Substitutions in a nanobody directed at a nucleotidyltransferase domain-containing protein

The target, a nucleotidyltransferase domain-containing protein from Eubacteriales: MKETGIKPIVLNEIVDFAVKYGLEMVILFGSRAKGSYQRASDIDLAVEGGDIDKFAVAMEEETSTLLKFDVLK

The starting nanobody, numbered sequentially: EVQLVESGGGLVQAGGSLRLSCAASGSISYYIESRWYRQAPGKQRELVASIDSGGSIKYVDSVKGRFTISRDNAENTLYLQMNSLKPEDTAVYYCWDKVYGDNLSFYWGQGTQVTVSS

Predicted structure:
Amino acid sequence: MKETGIKPIVLNEIVDFAVKYGLEMVILFGSRAKGSYQRASDIDLAVEGGDIDKFAVAMEEETSTLLKFDVLK
Amino acid sequence: EVQLVESGGGLVQAGGSLRLSCAASGSISYYIESRWYRQAPGKQRELVASIDSGGSIKYVDSVKGRFTISRDNAENTLYLQMNSLKPEDTAVYYCWDKVYGDNLSFYWGQGTQVTVSS
């Protein structure tokens, strides 16, 4: 698995909020998936199911990172 | 894309046993970790058990000694053996896979109902 640069606590928060909002799928893509990210690179997530809008808000407002999330259906 | 389908749920008396299965299909490149979650009516979905590709297993305290998670990696099938069932184990049980192919991905199944009567 390629290094994503995402702290384990943030990965856990992604999963926990996906559970809270009933998501069925989360895929990490973009530079962090390719291992070509910069320190300030966005976290790009493709998602399906559940309340995607509330999940996206939680990613921006309630996680332990200041990095920007791009949440795409 | 991976699809997860749970089976093995049903109605059982307290003290009984059930064995849940979760079959994974689709393009599975590299398995990392699997989990069982459960959701009782009106409650949030909670972690029950996990197993990773290195064989590390964890359980929530309320099921330790009663539930056993295992995985058949050749068949991409996750199991949960549930013994000494209690009414408080009543929930919809969901499997979860963490996989890596071109991308790190997380998937949840549709769930299977477990009902434990007193």

All structures and binding changes here are computed predictions, not measurements.

1. The first variant carries N103Y in the binder's CDR3, where asparagine rests against target I27 and hydrogen-bonds to the backbone of L28. Predicted binding drops sharply, and the starting design remains the parent. The variant has no reliable placement on the target. Tyrosine may be too large for a site that accommodates a small amide.

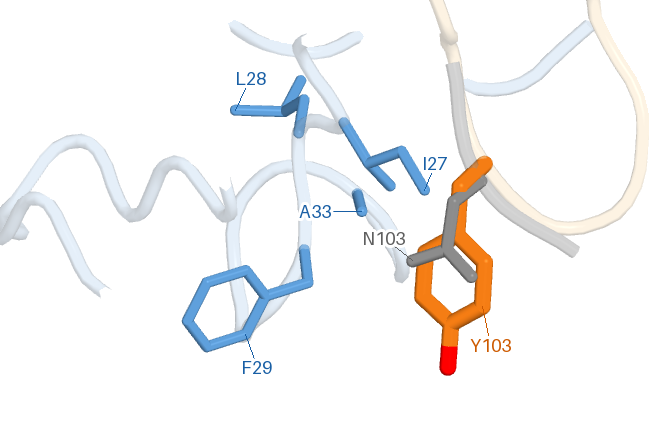
N103Y near target I27, L28 and F29, with the old side chain gray, the new one orange and target residues blue. Only one of the repeated predictions is pictured each time, with dashes for its possible hydrogen bonds; the text follows the consensus of the predictions, so the two can differ.

2. L104I and S105A alter CDR3, where L104 touches target L28 and shares a backbone hydrogen bond with it, and S105 lies against target I27. This form is predicted to grip less tightly and is set aside. Both positions keep their contacts, while binder I32 gains target M1 and binder N103 gains target F29. However, N103 loses its hydrogen bond to L28 and binder E1 leaves target M25, losses that may outweigh the gains.

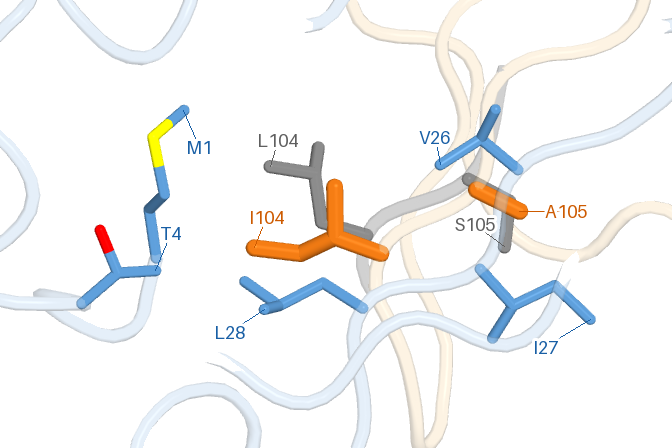
L104I and S105A beside target V26, I27 and L28.

3. F106H and Y107D replace adjacent CDR3 aromatics. F106 contacts target V15 and V26 and hydrogen-bonds to V26 backbone to backbone, while Y107 covers target M25. The modelled result is a large step backward, with no dependable pose. Both substitutions put polar groups against nonpolar side chains, and either could be responsible.

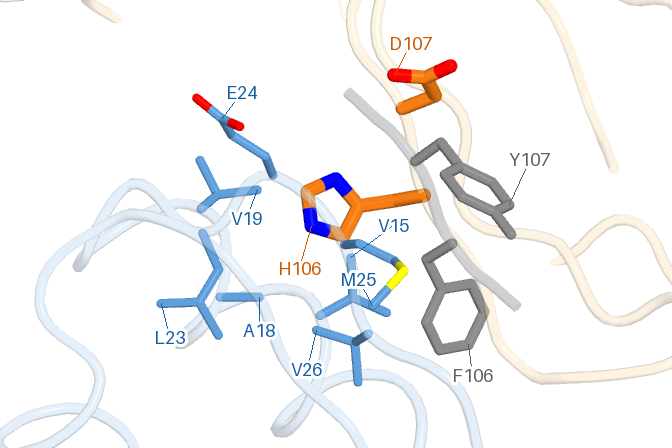
F106H and Y107D near target V15, M25 and V26.

4. R35L in CDR1 is combined with D102F and N103F in CDR3. R35 grazes target V15, D102 grazes target A33, and N103 meets target I27 and L28. With these in place, expected binding is far weaker and the pose uncertain. A ring at 103 again accompanies a loss, although the other substitutions prevent a firm attribution.

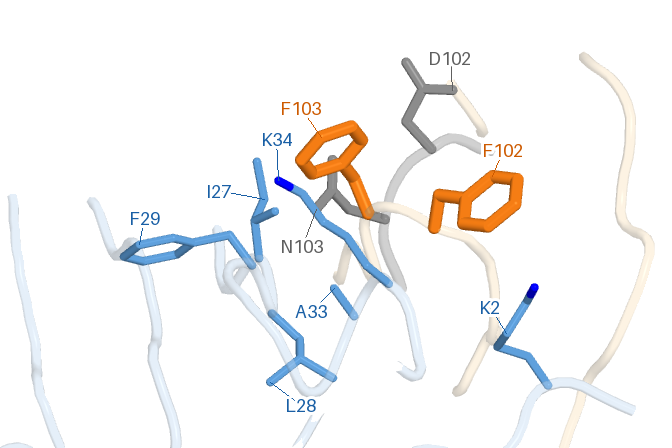
D102F and N103F near target I27, L28, F29 and A33.

5. Y100V, L104Y and F106M change three CDR3 residues. Y100 lies against target M1 and K2 and hydrogen-bonds to the K2 backbone, L104 contacts target L28, and F106 contacts target V15 and V26. Computed binding falls steeply, leaving no trustworthy pose. The replacements are all largely hydrophobic, which suggests that shape matters as well as nonpolar character.

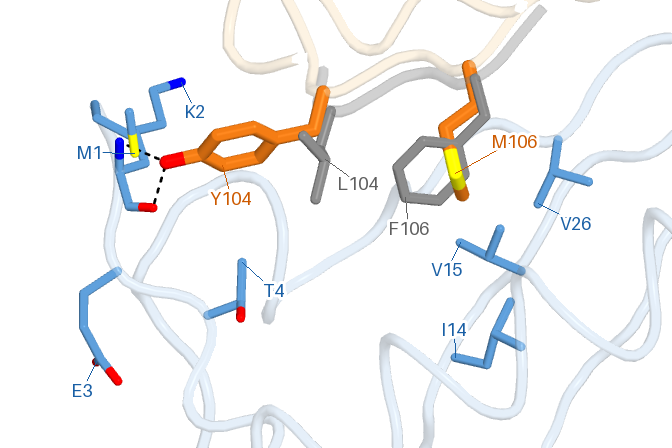
L104Y and F106M near target M1, T4, V15 and V26.

6. Y100K, N103Y and F106S replace the side chains facing target M1 and K2, I27 and L28, and V15 and V26, respectively. This form is predicted to hold far less tightly and cannot be placed with confidence. N103Y is already damaging alone, so little can be concluded about the other two.

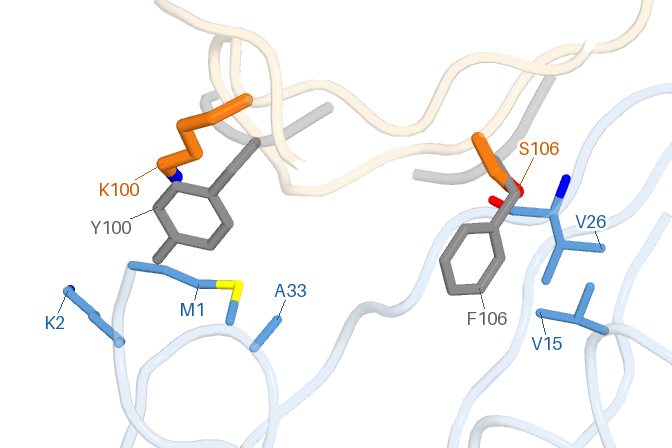
Y100K and F106S near target M1, K2, V15 and V26, with the variant laid onto the parent's pose.

7. D102E lengthens a CDR3 side chain that brushes target A33, and S105D adds a charge where serine touches target I27. The variant looks much worse in prediction, and its position is unresolved. A carboxylate against isoleucine would be costly to strip of water, though D102E may also contribute.

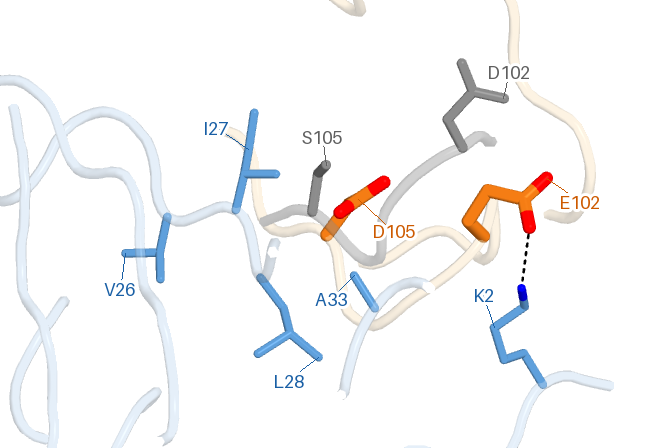
D102E and S105D near target I27 and A33.

8. Y107N alone removes the binder's ring from target M25. With asparagine there, the binder is expected to bind far more weakly, and no convincing pose emerges. A short amide probably cannot replace the broad surface that tyrosine offers to methionine.

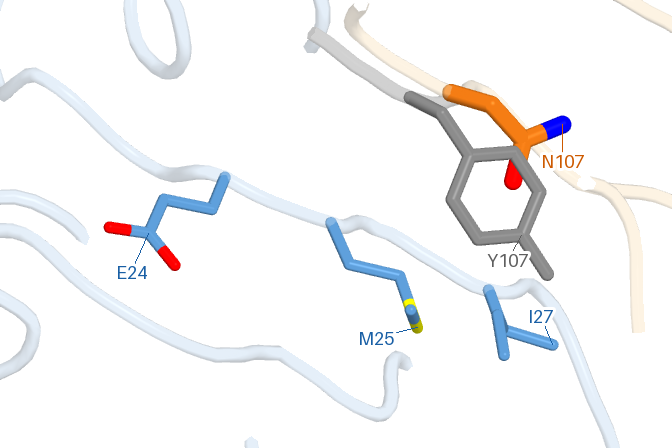
Y107N near target E24, M25 and I27.

9. Y30K and I32T in CDR1 accompany L104I in CDR3. Y30 has no stable target contact, I32 just reaches target M1, and L104 pairs with target L28. Predicted binding rises, and this variant becomes the parent. K30 and T32 make no lasting contact, and I104 preserves the packing and backbone bond with L28. Binder N103 trades its hydrogen bond for contact with target F29, binder E1 leaves target M25, and framework Q110 gains a hydrogen bond to target E24. That bond may help, but no single substitution can be credited.

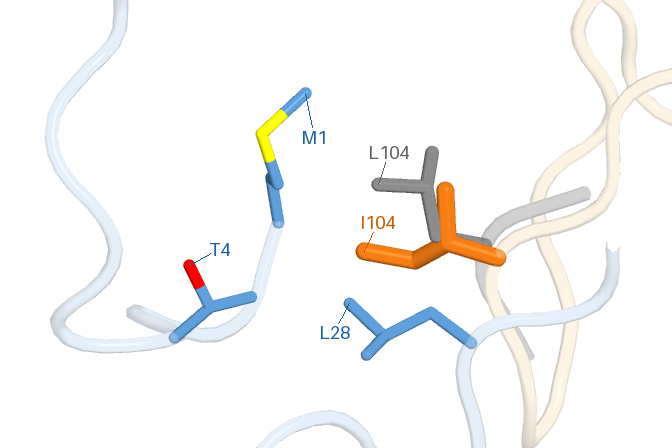
L104I near target M1, T4 and L28.

10. Y100F, F106I and Y107P alter the residues touching target M1, V15 and V26, and M25, respectively. The modelled grip is far looser, with no settled pose. CDR3 bonds to a target strand here, and proline, which lacks a backbone NH, could disturb that pairing. Losing the rings at 106 and 107 may also matter.

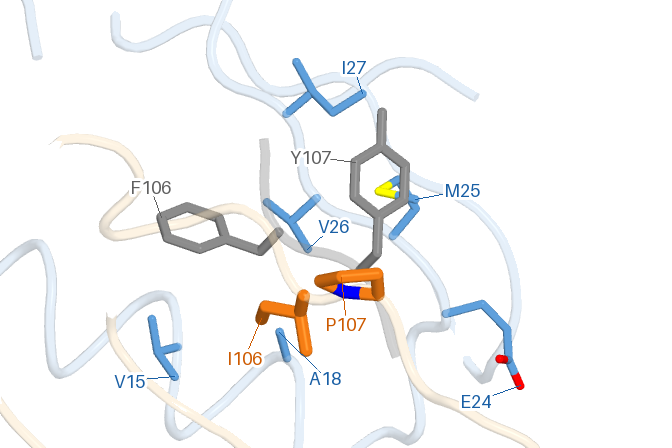
F106I and Y107P near target V15, M25 and V26.

11. I104G removes the binder side chain that lies against target L28. By prediction this is a major setback, and the pose becomes unreliable. Glycine can still form backbone hydrogen bonds, so the likely costs are lost packing and a more flexible loop.

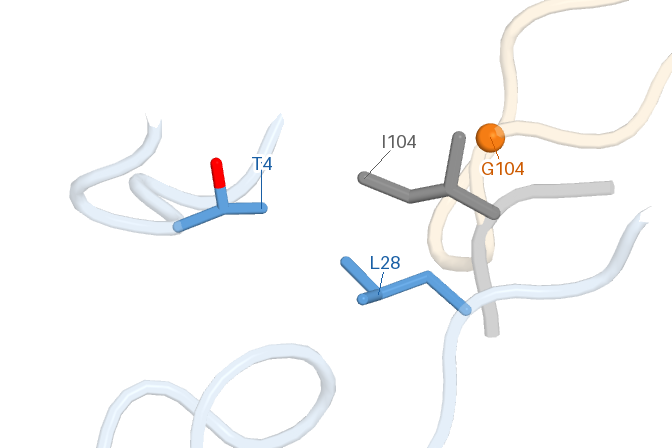
I104G near target T4 and L28.

12. Y100F, D102V and Y107W change CDR3 where it touches target M1, skims A33 and covers M25. The expected result is much weaker binding, without a credible pose. Keeping rings at 100 and 107 is evidently not enough. Tryptophan's bulk or the loss of D102 could be at fault.

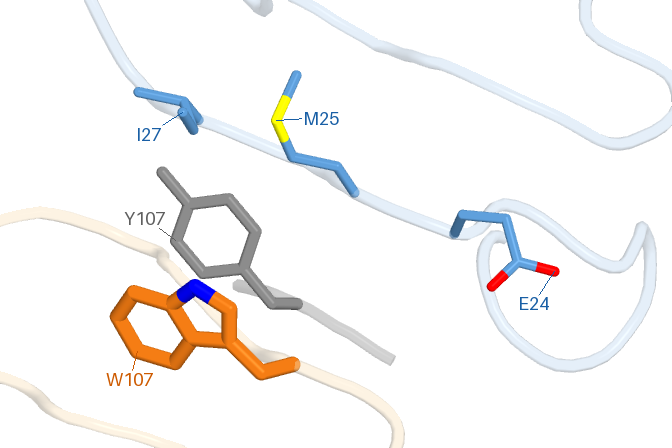
Y107W near target E24, M25 and I27.

13. Y100E replaces the CDR3 tyrosine resting on target M1. Computed binding rises, and the substitution joins the parent. E100 gives up M1 and hydrogen-bonds to the backbone of target K2, while binder I104 gains packing against K2. Glutamate may suit the polar groups at the start of the target chain better than a bulky ring does.

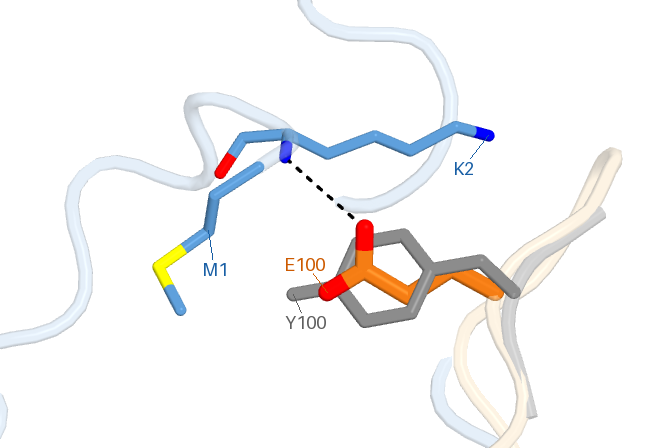
Y100E beside target M1 and K2.

14. Y31I changes a CDR1 residue with no persistent target contact, and S105A changes one that lightly touches target V26 and I27. This form is predicted to grip more tightly, and both substitutions are kept. A105 now sits against I27, a plausible match for a methyl group, while I31 still makes no steady contact. Binder E100 loses its hydrogen bond to target K2, so that bond appears dispensable. L104I and S105A fared worse together in variant 2, suggesting that their effect depends on the surrounding sequence.

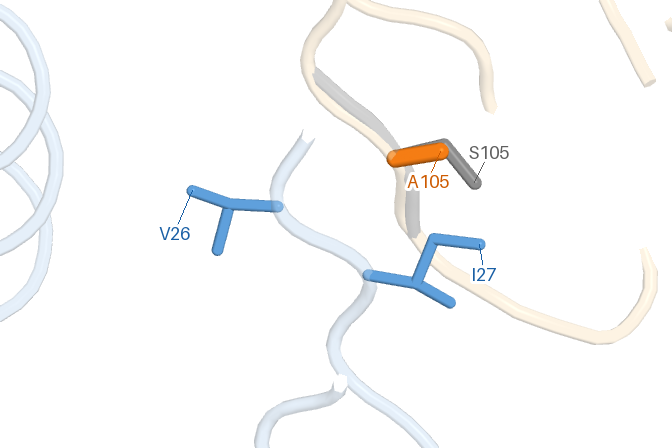
S105A beside target V26 and I27.

15. S29G removes a CDR1 side chain that has no regular contact with the target. The prediction is essentially unchanged, so the parent keeps serine. Glycine makes no regular contact either, consistent with a position outside the interface.

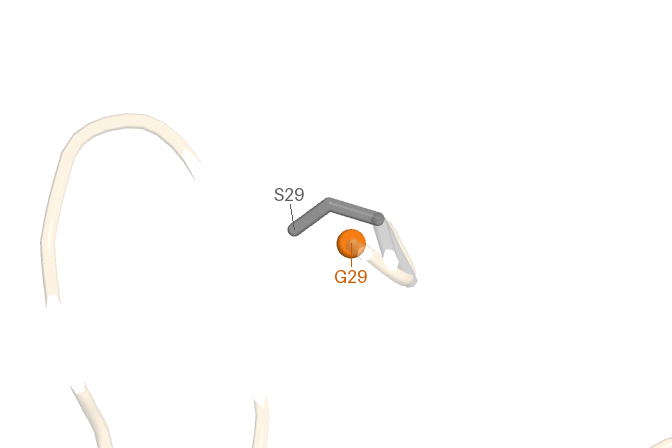
S29G, with no target residue close enough to be drawn.

16. I104F and Y107F alter CDR3, where I104 contacts target K2 and L28 and Y107 contacts target M25. With both in place, expected binding is far weaker, and the parent stands. F104 keeps its packing and backbone bond with L28 but loses K2, while F107 keeps M25. Binder D102 loses a backbone hydrogen bond to target K2, binder N103 leaves target F29, and binder W108 leaves M25. The larger residue at 104 may displace the loop, although the missing hydroxyl at 107 could contribute.

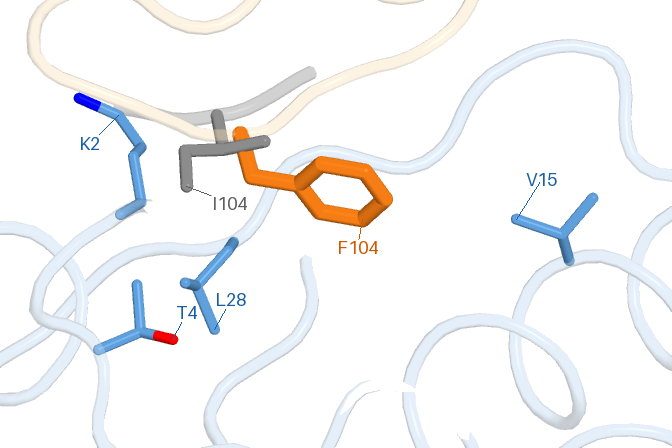
I104F near target K2, T4, V15 and L28.

17. R35M, I104K and F106V replace a CDR1 residue at the edge of target V15 and the CDR3 residues against target K2 and L28 and against V15 and V26. Modelled binding drops heavily, with no secure pose. Lysine brings a positive charge near target K2, and valine offers less surface than phenylalanine. Either could contribute, as could R35M.

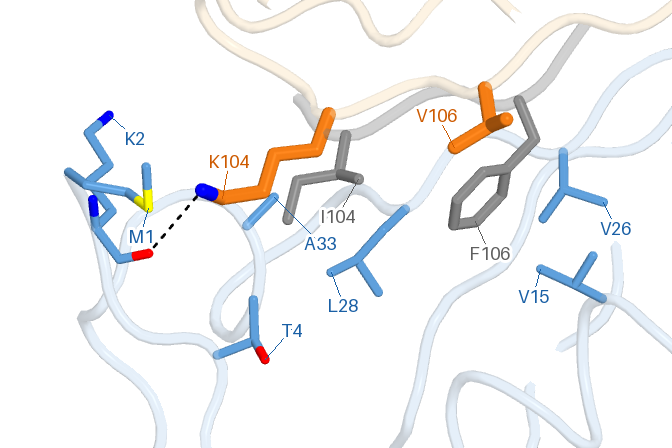
I104K and F106V near target K2, V15, V26 and L28.

18. F106R alone replaces the binder's ring against target V15 and V26. This form is predicted to bind far less tightly and finds no reliable placement. Two valines offer nothing to compensate a buried charge. Every variant that replaces F106 fares badly, consistent with a need for its nonpolar ring.

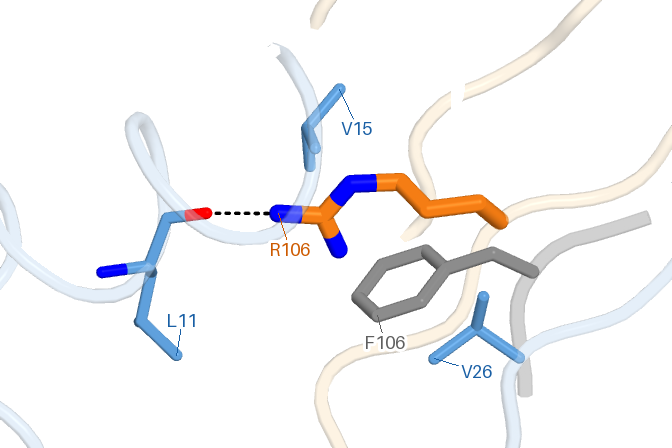
F106R near target L11, V15 and V26.

The best design is variant 14, which carries Y30K, Y31I, I32T, Y100E, L104I and S105A. It has a confidently modelled interface and is predicted to bind far better than the starting nanobody.

Its sequence: EVQLVESGGGLVQAGGSLRLSCAASGSISKITESRWYRQAPGKQRELVASIDSGGSIKYVDSVKGRFTISRDNAENTLYLQMNSLKPEDTAVYYCWDKVEGDNIAFYWGQGTQVTVSS

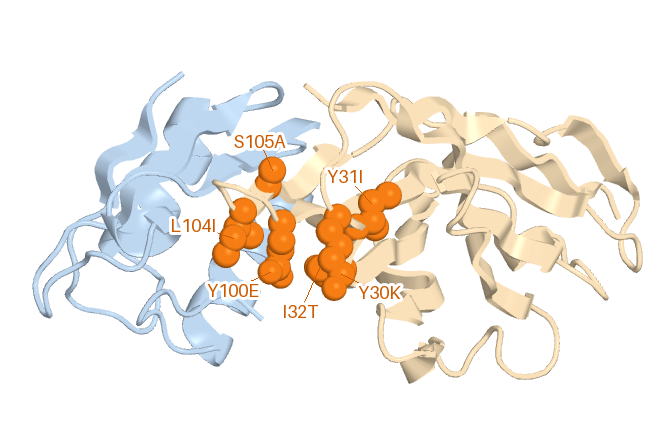
The final complex, with the target pale blue, the binder pale orange and side chains that differ from the start as orange spheres.

The predictions favor a CDR3 that runs along the target's strand, with binder I104, F106 and W108 making backbone hydrogen bonds to target L28, V26 and E24. Binder G101 and D102 add backbone bonds to target K2. On the target's helix, binder W96 and F106 cover V15, while framework Y37, R45 and W108 cover V19. Of these, Y37, R45, W96 and W108 are never varied, so their preferences are untested.

The favored binder side chains are asparagine at 103 against target I27 and F29, a medium aliphatic residue at 104 against L28, a small uncharged residue at 105 against I27, phenylalanine at 106 against V15 and V26, and tyrosine at 107 against M25. Position 100 does better with glutamate than tyrosine, and CDR1 positions 29 to 32 tolerate change.

Single substitutions argue against tyrosine at 103, glycine at 104, arginine at 106 and asparagine at 107. Combined substitutions argue, less firmly, against replacing D102, putting rings at 104, or adding charges or proline along positions 104 to 107.